# Reading a nanobody interface on a bacterial monooxygenase

The target is an antibiotic biosynthesis monooxygenase from Sphingobacteriaceae, possibly one domain of it.

Target sequence: MITRVVKMTFRPEKAEEFLHIFYETQRVIIHQFEGCEKLDLLCDSKNPDQYFTLSYWRSEEDLENYRSSEYFKKTWPTVRALFSERAQAWTLLPQ

Starting nanobody, with residues numbered straight along the chain: DVQLQASGGGSVQAGGSLRLSCVASQNIDDFILVGWYRQVPGSQRERVALIVDELLLYAGSVEGRFTISRDNAKNSIYLQMNNLKPEDSAVYYCRAFGPGSYWGQGTQVTVSS

A model of the two together, with the target as the first chain:
Amino acid sequence: MITRVVKMTFRPEKAEEFLHIFYETQRVIIHQFEGCEKLDLLCDSKNPDQYFTLSYWRSEEDLENYRSSEYFKKTWPTVRALFSERAQAWTLLPQ
Amino acid sequence: DVQLQASGGGSVQAGGSLRLSCVASQNIDDFILVGWYRQVPGSQRERVALIVDELLLYAGSVEGRFTISRDNAKNSIYLQMNNLKPEDSAVYYCRAFGPGSYWGQGTQVTVSS
């Protein structure tokens, strides 16, 4: 089991658009990418423009199947256009 | 820039049917995700039905009553709404996403008991 964390900071007027995109993507992942066990969205309580996605994958191969998918390729550039800062991502292993 | 023009809304009695249409200004095959949302005043837009590639996704409250479809030759997305209920009353917005993120202007559906 691996954990993928993505930190994204949005322009304030774009947060609602991102929320629609996130929940669309969550539904797609549930139905199309069985290797994802869970996908959560969190925001910083003191900085509401900063969001964290936490996703849990059975393997790195399963994560890469999503990240190389046509869905991801067609959607990620649109998500990036909503950022006010460069996103950060970590793929984390249990210790 | 992509334009989405929704039509087909109107007033209908409970149990009735309506068919919504949305015409895109470019090929709808360009988008990985197309579909319909709805919004009542004071609430967020909520998902009604989506087509994602070949996957069809419905909100639980409309499953079995609504059918989403598309006609790529006409750059059109449709929502057939059967057995309409008063809680289906809303402004319906068509949606296209990936690449870009686009919404139509909306069409009002009013279902009276």
């Amino acid at each position: 089991m691996i954990t993928r964390v993505v930190k994204m900071t949005f322009r304030p007027e774009k947060a609602e658009e991102f929320l629609h995109i996130f929940y669309e993507t969550q539904r797609v992942i549930i139905h199309q990418f069985e290797g994802c066990e869970k996908l959560d969205l969190l925001c910083d309580s003191k900085n509401p423009d900063q969001y964290f996605t936490l996703s849990y994958w059975r393997s790195e191969e399963d994560l890469e199947n999503y990240r190389s998918s046509e869905y991801f390729k067609k959607t990620w550039p649109t998500v990036r256009a909503l950022f006010s800062e460069r996103a950060q991502a970590w793929t984390l292993l249990p210790q | 820039d992509v334009q989405l023009q929704a039509s087909g809304g109107g007033s209908v009695q409970a149990g009735g049917s309506l068919r919504l249409s949305c015409v895109a200004s470019q090929n709808i095959d360009d988008f990985i995700l197309v579909g319909w949302y709805r919004q009542v005043p004071g609430s967020q837009r909520e998902r009604v039905a989506l087509i994602v590639d070949e996957l069809l996704l419905y909100a639980g409250s409309v499953e079995g009553r609504f059918t989403i479809s598309r006609d790529n030759a006409k750059n059109s997305i449709y929502l057939q709404m059967n057995n309409l209920k008063p809680e289906d009353s809303a402004v319906y917005y068509c949606r296209a996403f990936g690449p870009g993120s686009y919404w139509g202007q909306g069409t009002q559906v009013t279902v009276s008991s």

Every structure and binding effect here is computed, not measured, and any of them may be wrong.

## V52 in CDR2, and the CDR3 loop

Q: The parent sequence is the best design so far, here the starting one. If the binder carried V52F in CDR2 and G98S in CDR3, would its binding to the target get stronger?

A: No, it is predicted to weaken greatly, so the parent sequence stays as it is. There, V52 packs against the target's V28 and Y71, while G98 only grazes K74 and T75. With both swaps, the model finds no reliable placement for the binder. Phenylalanine is much larger than valine and may not fit that spot, though the serine could also matter.

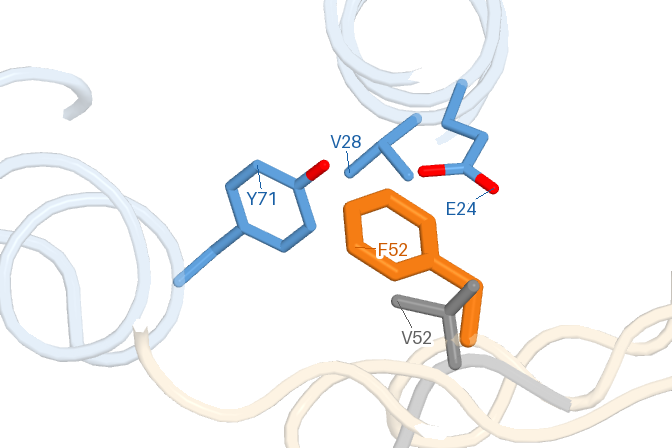
V52F laid onto the parent pose, near target E24, V28 and Y71, with the old side chain gray, the new one orange and the target's residues blue. Here and below, any dashes link polar atoms that lie close in one sampled model; the text counts only contacts that most of the models share.

Q: I need a binder at least as good as the parent sequence. Does the variant with R95V and S101K, both in CDR3, clear that bar?

A: No, it is predicted to fall far short, and neither swap is kept. In the parent, R95 forms a salt bridge with the target's E24, and S101 hydrogen-bonds to E17. The variant has no trustworthy modelled pose. Valine cannot replace arginine's charge, which is a likely part of the loss. Lysine at 101 at least has the right charge to sit near E17, so its share is unclear.

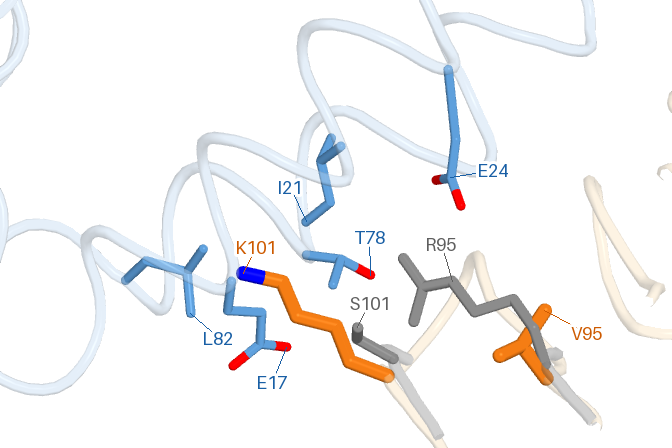
R95V and S101K laid onto the parent pose, near target E17, I21 and E24.

Q: Suppose someone swapped in V52P and G98N. Would that be an upgrade for binding?

A: No, a large downgrade by prediction, and the parent sequence is unchanged. V52 again gives up its place against the target's V28 and Y71, and G98 its light touch on K74 and T75, with no dependable pose to show what replaces them. Proline is nonpolar like valine, so polarity is not the problem at 52; its rigid ring may disturb the loop instead.

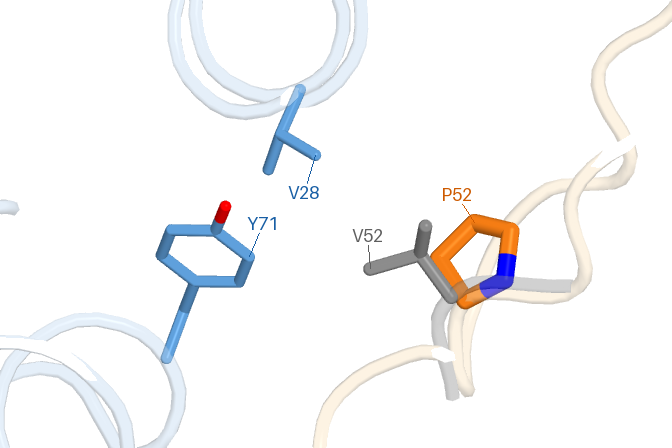
V52P laid onto the parent pose, near target V28 and Y71.

Q: If the binder carried L33D in CDR1 and V52R in CDR2, would its binding to the target get stronger?

A: No, much weaker, the prediction says, and both swaps are dropped. In the parent, L33 packs against the target's E24, and V52 against V28 and Y71. The variant's placement cannot be modelled with any certainty. An aspartate at 33 would bring a negative charge up to the negative E24, which probably hurts. The arginine may add to the damage, but the pair cannot be separated.

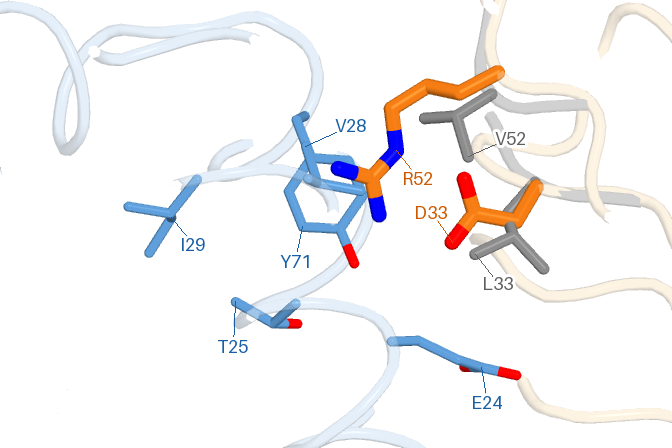
L33D and V52R laid onto the parent pose, near target E24, V28 and Y71.

## CDR1 and its neighbours

Q: I need a binder that at least equals the parent sequence. Does the variant with L33F in CDR1 and F97Y in CDR3 clear that bar?

A: No, it is expected to land far below it, and the parent sequence stands. L33 normally packs on the target's E24, while F97 packs on I21, T75 and T78. The model does not settle on a pose for the variant. Tyrosine keeps the aromatic ring but adds a polar hydroxyl, which may sit poorly beside I21. The larger side chain at 33 could be equally to blame.

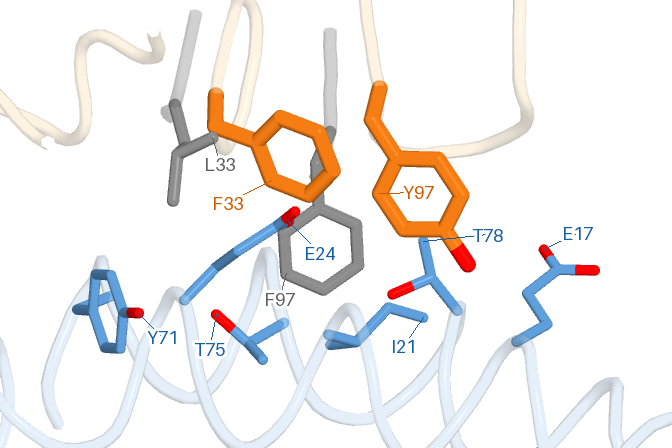
L33F and F97Y, near target E24, I21, T75 and T78.

Q: Suppose someone swapped in I32Y, in CDR1, and G98E, in CDR3. Would that be an upgrade for binding?

A: No, a steep downgrade is predicted, and neither swap carries forward. I32 packs on the target's Y71 and K74 in the parent, and G98 just brushes K74 and T75. No firm pose emerges for the variant. The contacts do not explain this well: on charge alone, a glutamate near K74 looks reasonable.

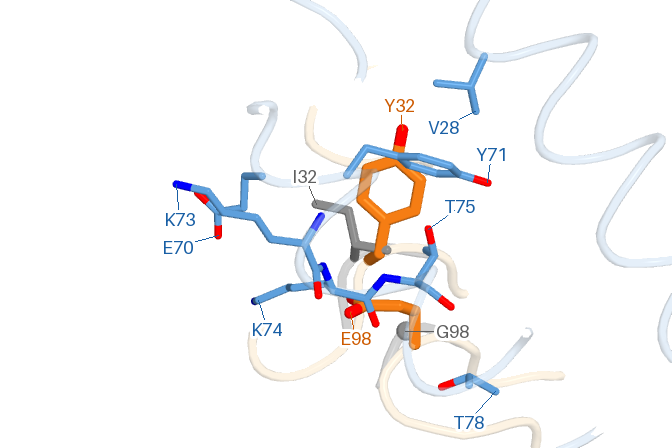
I32Y and G98E laid onto the parent pose, near target Y71, K74 and T75.

Q: If the binder carried L33I in CDR1 and L55Y in CDR2, would its binding to the target get stronger?

A: No, it is predicted to become far weaker, so both leucines stay. L33 packs on the target's E24, and L55 on H31 and Q32. The variant's pose is too uncertain to read. L33I is a mild change between nonpolar side chains of equal size, and nothing in the contacts shows why the pair fails.

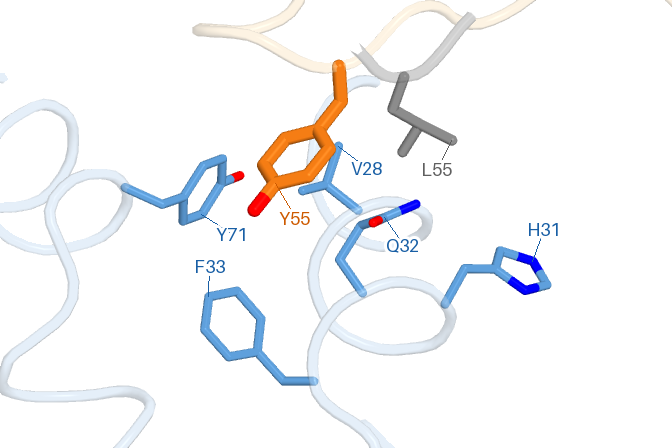
L55Y, near target V28, H31 and Q32.

## CDR2 beside the target's R27 and H31

Q: I need a binder at least as good as the parent sequence. Does the variant with L55Y and L57D, both in CDR2, clear that bar?

A: Yes, and it is predicted to surpass it, so the parent sequence now carries Y55 and D57. L55 packed on the target's H31 and Q32; Y55 packs on H31 and also hydrogen-bonds to it. L57 packed on R27 and H31; D57 keeps to R27 and adds a salt bridge. Pairing a negative side chain with a positive one probably helps, although the two swaps are not tested apart.

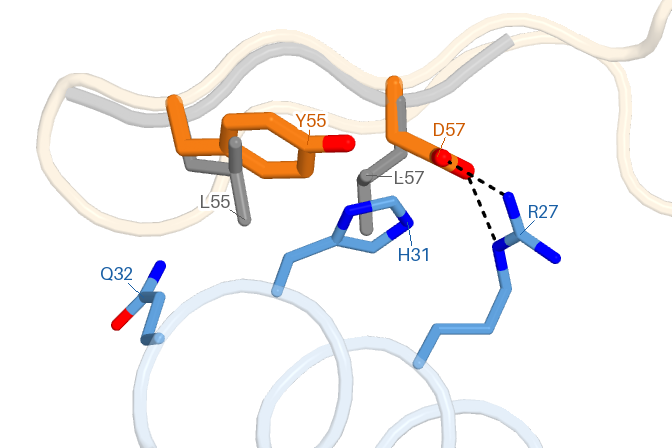
L55Y and L57D, near target R27, H31 and Q32.

## CDR3 and CDR1 along the helices

Q: Suppose someone swapped in G98L and S101E, both in CDR3. Would that be an upgrade for binding?

A: No, a severe downgrade by prediction, and the parent sequence holds. S101 hydrogen-bonds to the target's E17 and packs on it, while G98 has only slight contact with K74 and T75. The variant yields no pose worth trusting. Glutamate at 101 would set one negative charge near another, a plausible reason for the loss, though leucine at 98 may contribute.

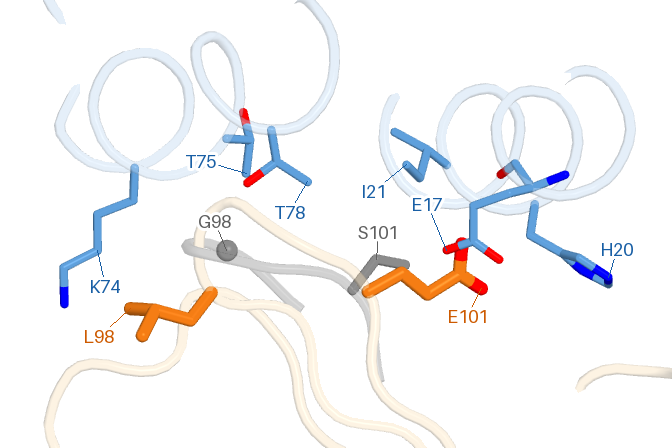
G98L and S101E laid onto the parent pose, near target E17, K74 and T75.

Q: If the binder carried I32W in CDR1 and R95Y in CDR3, would its binding to the target get stronger?

A: No, the prediction is for much weaker binding, and both swaps are discarded. R95 forms salt bridges with the target's E17 and E24 in the parent, and I32 packs on Y71 and K74. The model cannot place the variant securely. Tyrosine has no positive charge to offer the two glutamates, which likely matters, but the bulky tryptophan is not cleared.

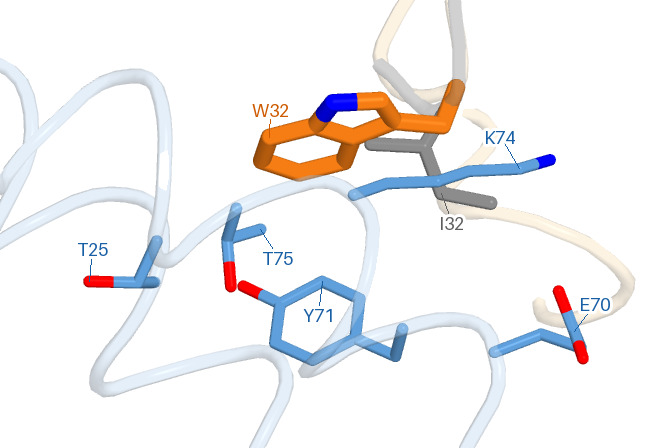
I32W, near target E70, Y71 and K74.

Q: I need a binder that matches the parent sequence or beats it. Does the variant with F97Y and G100N, both in CDR3, clear that bar?

A: No, it is predicted to miss by a wide margin, leaving the parent sequence as it was. F97 packs on the target's I21, T75 and T78, and the backbone of G100 hydrogen-bonds to T78. The variant's pose is unresolved. Asparagine still has a backbone, but it is less flexible than glycine, which may upset that bond. The added hydroxyl at 97 is the other suspect.

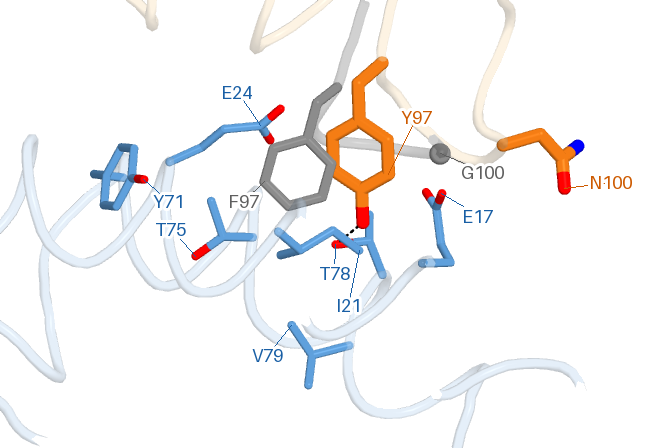
F97Y and G100N, near target I21, T75 and T78.

Q: Suppose someone swapped in R95P and F97L, again in CDR3. Would that be an upgrade for binding?

A: No, a heavy downgrade is expected, and R95 and F97 remain. The parent's R95 holds salt bridges with the target's E17 and E24, and F97 packs on I21, T75 and T78. No convincing pose comes out for the variant. Proline removes the positive charge, a likely cost, while leucine removes the aromatic ring; their effects are not separated.

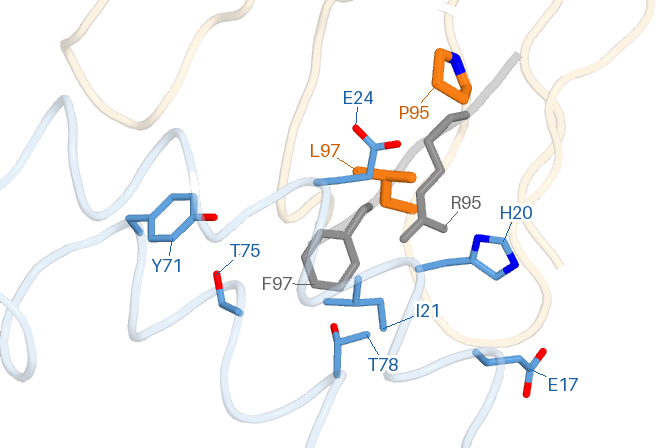
R95P and F97L, near target E17, E24, I21 and T78.

## Positions 55 and 57, with the CDR3 tip

Q: If the binder carried Y55H and D57Q in CDR2, would its binding to the target get stronger?

A: No, it would weaken sharply, according to the prediction, so Y55 and D57 stay. Y55 packs on and hydrogen-bonds to the target's H31, and D57 packs on R27 and forms a salt bridge with it. The variant cannot be positioned with confidence. Glutamine is polar but uncharged, so it cannot keep the salt bridge, which may be part of the trouble.

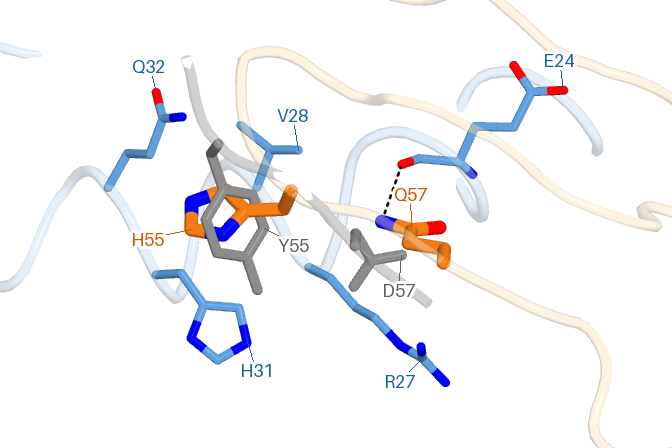
Y55H and D57Q, near target R27, V28 and H31.

Q: I need a binder no worse than the parent sequence. Does the variant with Y55A in CDR2 and P99N in CDR3 clear that bar?

A: No, it is predicted to fall a long way short, and it is set aside. Y55 contacts the target's H31 in the parent; A55 holds no lasting contact with the target. P99 lightly touches K74 and T78, whereas N99 lightly touches K38, because the binder sits differently. Alanine is probably too small to do tyrosine's job, though P99N may also help move the pose.

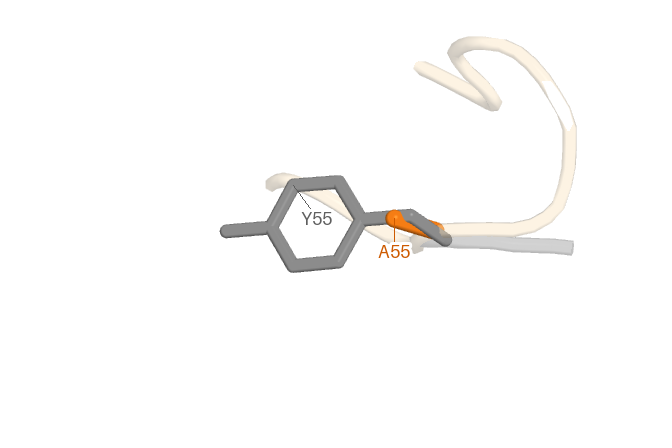
Y55A, with the old binder laid onto the new pose and no target residue close enough to be drawn.

Q: Suppose someone swapped in Y55W, in CDR2, and S101Y, in CDR3. Would that be an upgrade for binding?

A: Yes, a predicted upgrade, and the parent sequence now carries W55 and Y101 along with D57. Y55 hydrogen-bonded to the target's H31; W55 gives that up but packs on R27, V28 and H31. S101 hydrogen-bonded to E17; Y101 instead hydrogen-bonds to K14 and packs on E17, T78 and L82. R95 also gains packing on E24. Larger aromatic side chains probably cover more of the target, but the two swaps share the credit.

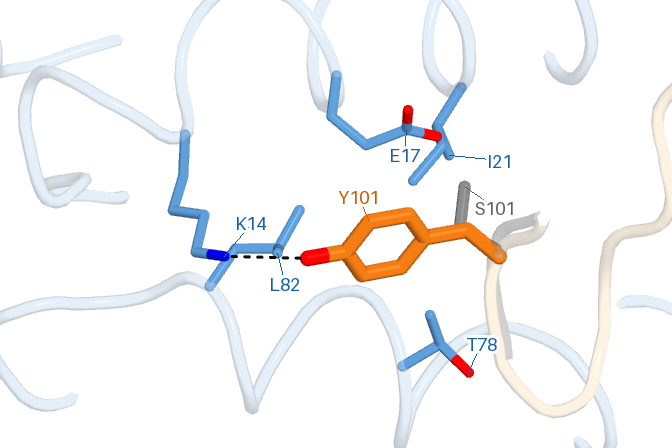
S101Y, near target K14, E17, T78 and L82.

## All three loops together

Q: If the binder carried F97I and G98Y in CDR3, would its binding to the target get stronger?

A: No, it is predicted to weaken, and the parent sequence is kept. F97 packs on the target's I21, T75 and T78; I97 reaches only I21. G98 barely meets K74 and T75, while Y98 packs on K74. The new contact does not seem to repay the lost ones, perhaps because isoleucine is smaller than phenylalanine and has no ring.

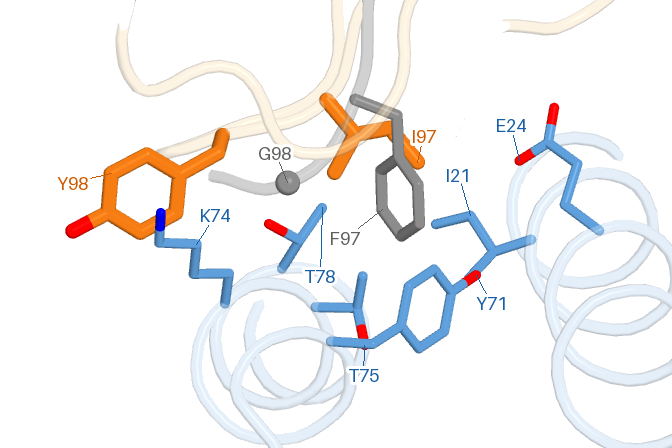
F97I and G98Y, near target I21, K74, T75 and T78.

Q: I need a binder at least as good as the parent sequence. Does the variant with L33F in CDR1 and W55Y in CDR2 clear that bar?

A: No, it falls well below, by prediction, and W55 and L33 stay. F33 still packs on the target's E24, as L33 does. Y55 regains the hydrogen bond to H31 but loses the packing on R27 and V28. Elsewhere, Y37 lets go of H20, and V52 of Y71. The smaller ring at 55 may account for some of this, but L33F could be disturbing the neighbours.

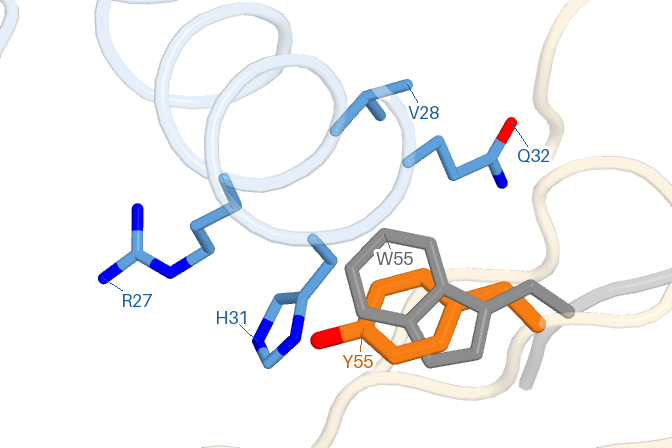
W55Y, near target R27, V28 and H31.

Q: Suppose someone swapped in G98L and P99Y, side by side in CDR3. Would that be an upgrade for binding?

A: No, a marked downgrade is predicted, and the parent sequence remains. L98 finds no stable contact with the target, while Y99 packs on K74, where P99 only skimmed K74 and T78. The whole binder shifts: Q44 gains E16 and Y101 gains I21, but V52 loses Y71, and W55 loses R27 and V28. Added bulk in this stretch may push the binder out of place.

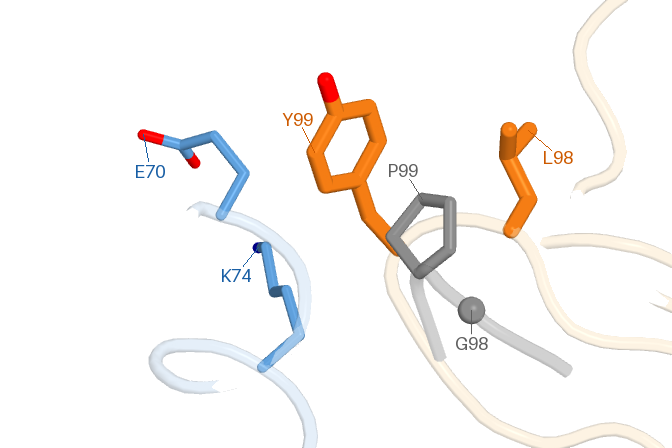
G98L and P99Y, with the old binder laid onto the new pose, near target E70 and K74.

Q: If the binder carried D57E in CDR2 and R95F in CDR3, would its binding to the target get stronger?

A: No, much weaker binding is predicted, and neither swap is adopted. E57 keeps both the packing and the salt bridge with the target's R27. F95 packs on H20 but gives up the salt bridges to E17 and E24, and that lost charge pairing is the likelier culprit. Y37 and Y101 gain hydrogen bonds to H20 and W55 gains Q32, yet W55 loses R27, and Y101 loses K14 and T78.

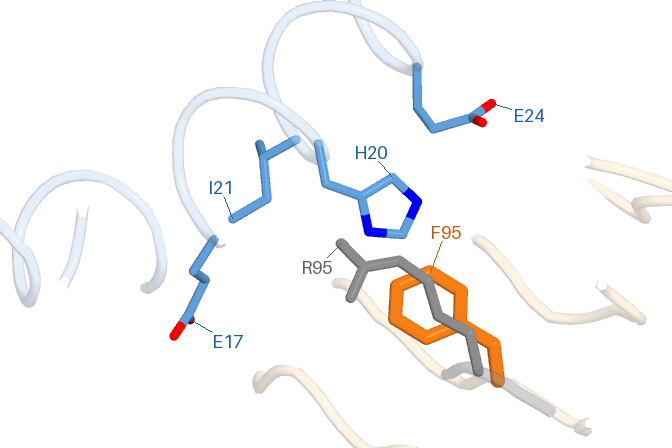
R95F, near target E17, H20, I21 and E24.

## The final design

The best design overall is the parent sequence with W55, D57 and Y101, predicted to bind far better than the starting nanobody.

Final nanobody: DVQLQASGGGSVQAGGSLRLSCVASQNIDDFILVGWYRQVPGSQRERVALIVDEWLDYAGSVEGRFTISRDNAKNSIYLQMNNLKPEDSAVYYCRAFGPGYYWGQGTQVTVSS

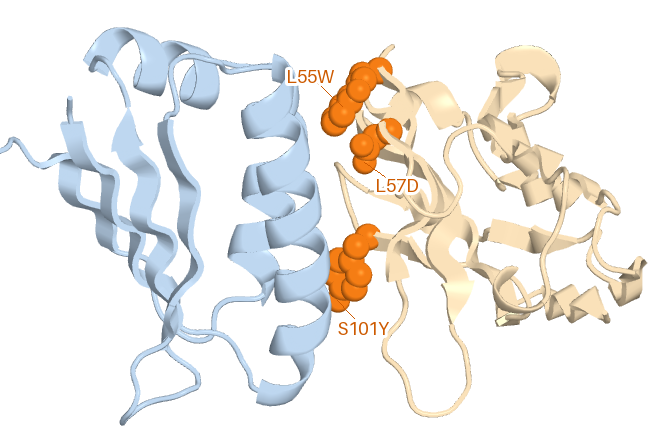
The whole final complex, with the target pale blue, the binder pale orange and the side chains that differ from the start shown as orange spheres.

## What this target wants from a binder

The predictions favor matching charge along the target's helices. Position 95 wants a positive side chain facing E17 and E24: all four uncharged replacements fare far worse, though each comes with a second swap. Position 57 favors a negative side chain beside R27. Glutamate keeps that salt bridge, so the poor result with D57E probably owes more to its partner, R95F.

Position 55 favors a large aromatic side chain over R27, V28 and H31, with tryptophan in the best design and alanine and histidine both in losing pairs. Position 101 does best with tyrosine, which reaches K14, E17, T78 and L82; lysine and glutamate both appear in variants that fail.

Position 97 favors phenylalanine against I21, T75 and T78, since tyrosine, leucine and isoleucine all come out behind. V52, beside V28 and Y71, is best left as a small nonpolar residue, and proline is no substitute. I32 and L33 are also best kept, and an acid at 33 would face E24.

Finally, the predictions advise against filling the 98 to 100 stretch. G98 touches little, yet no variant that replaces it improves on its parent, and those changing P99 or G100 fare no better. Because every swap is tested in a pair, these are leanings rather than proofs for any single position.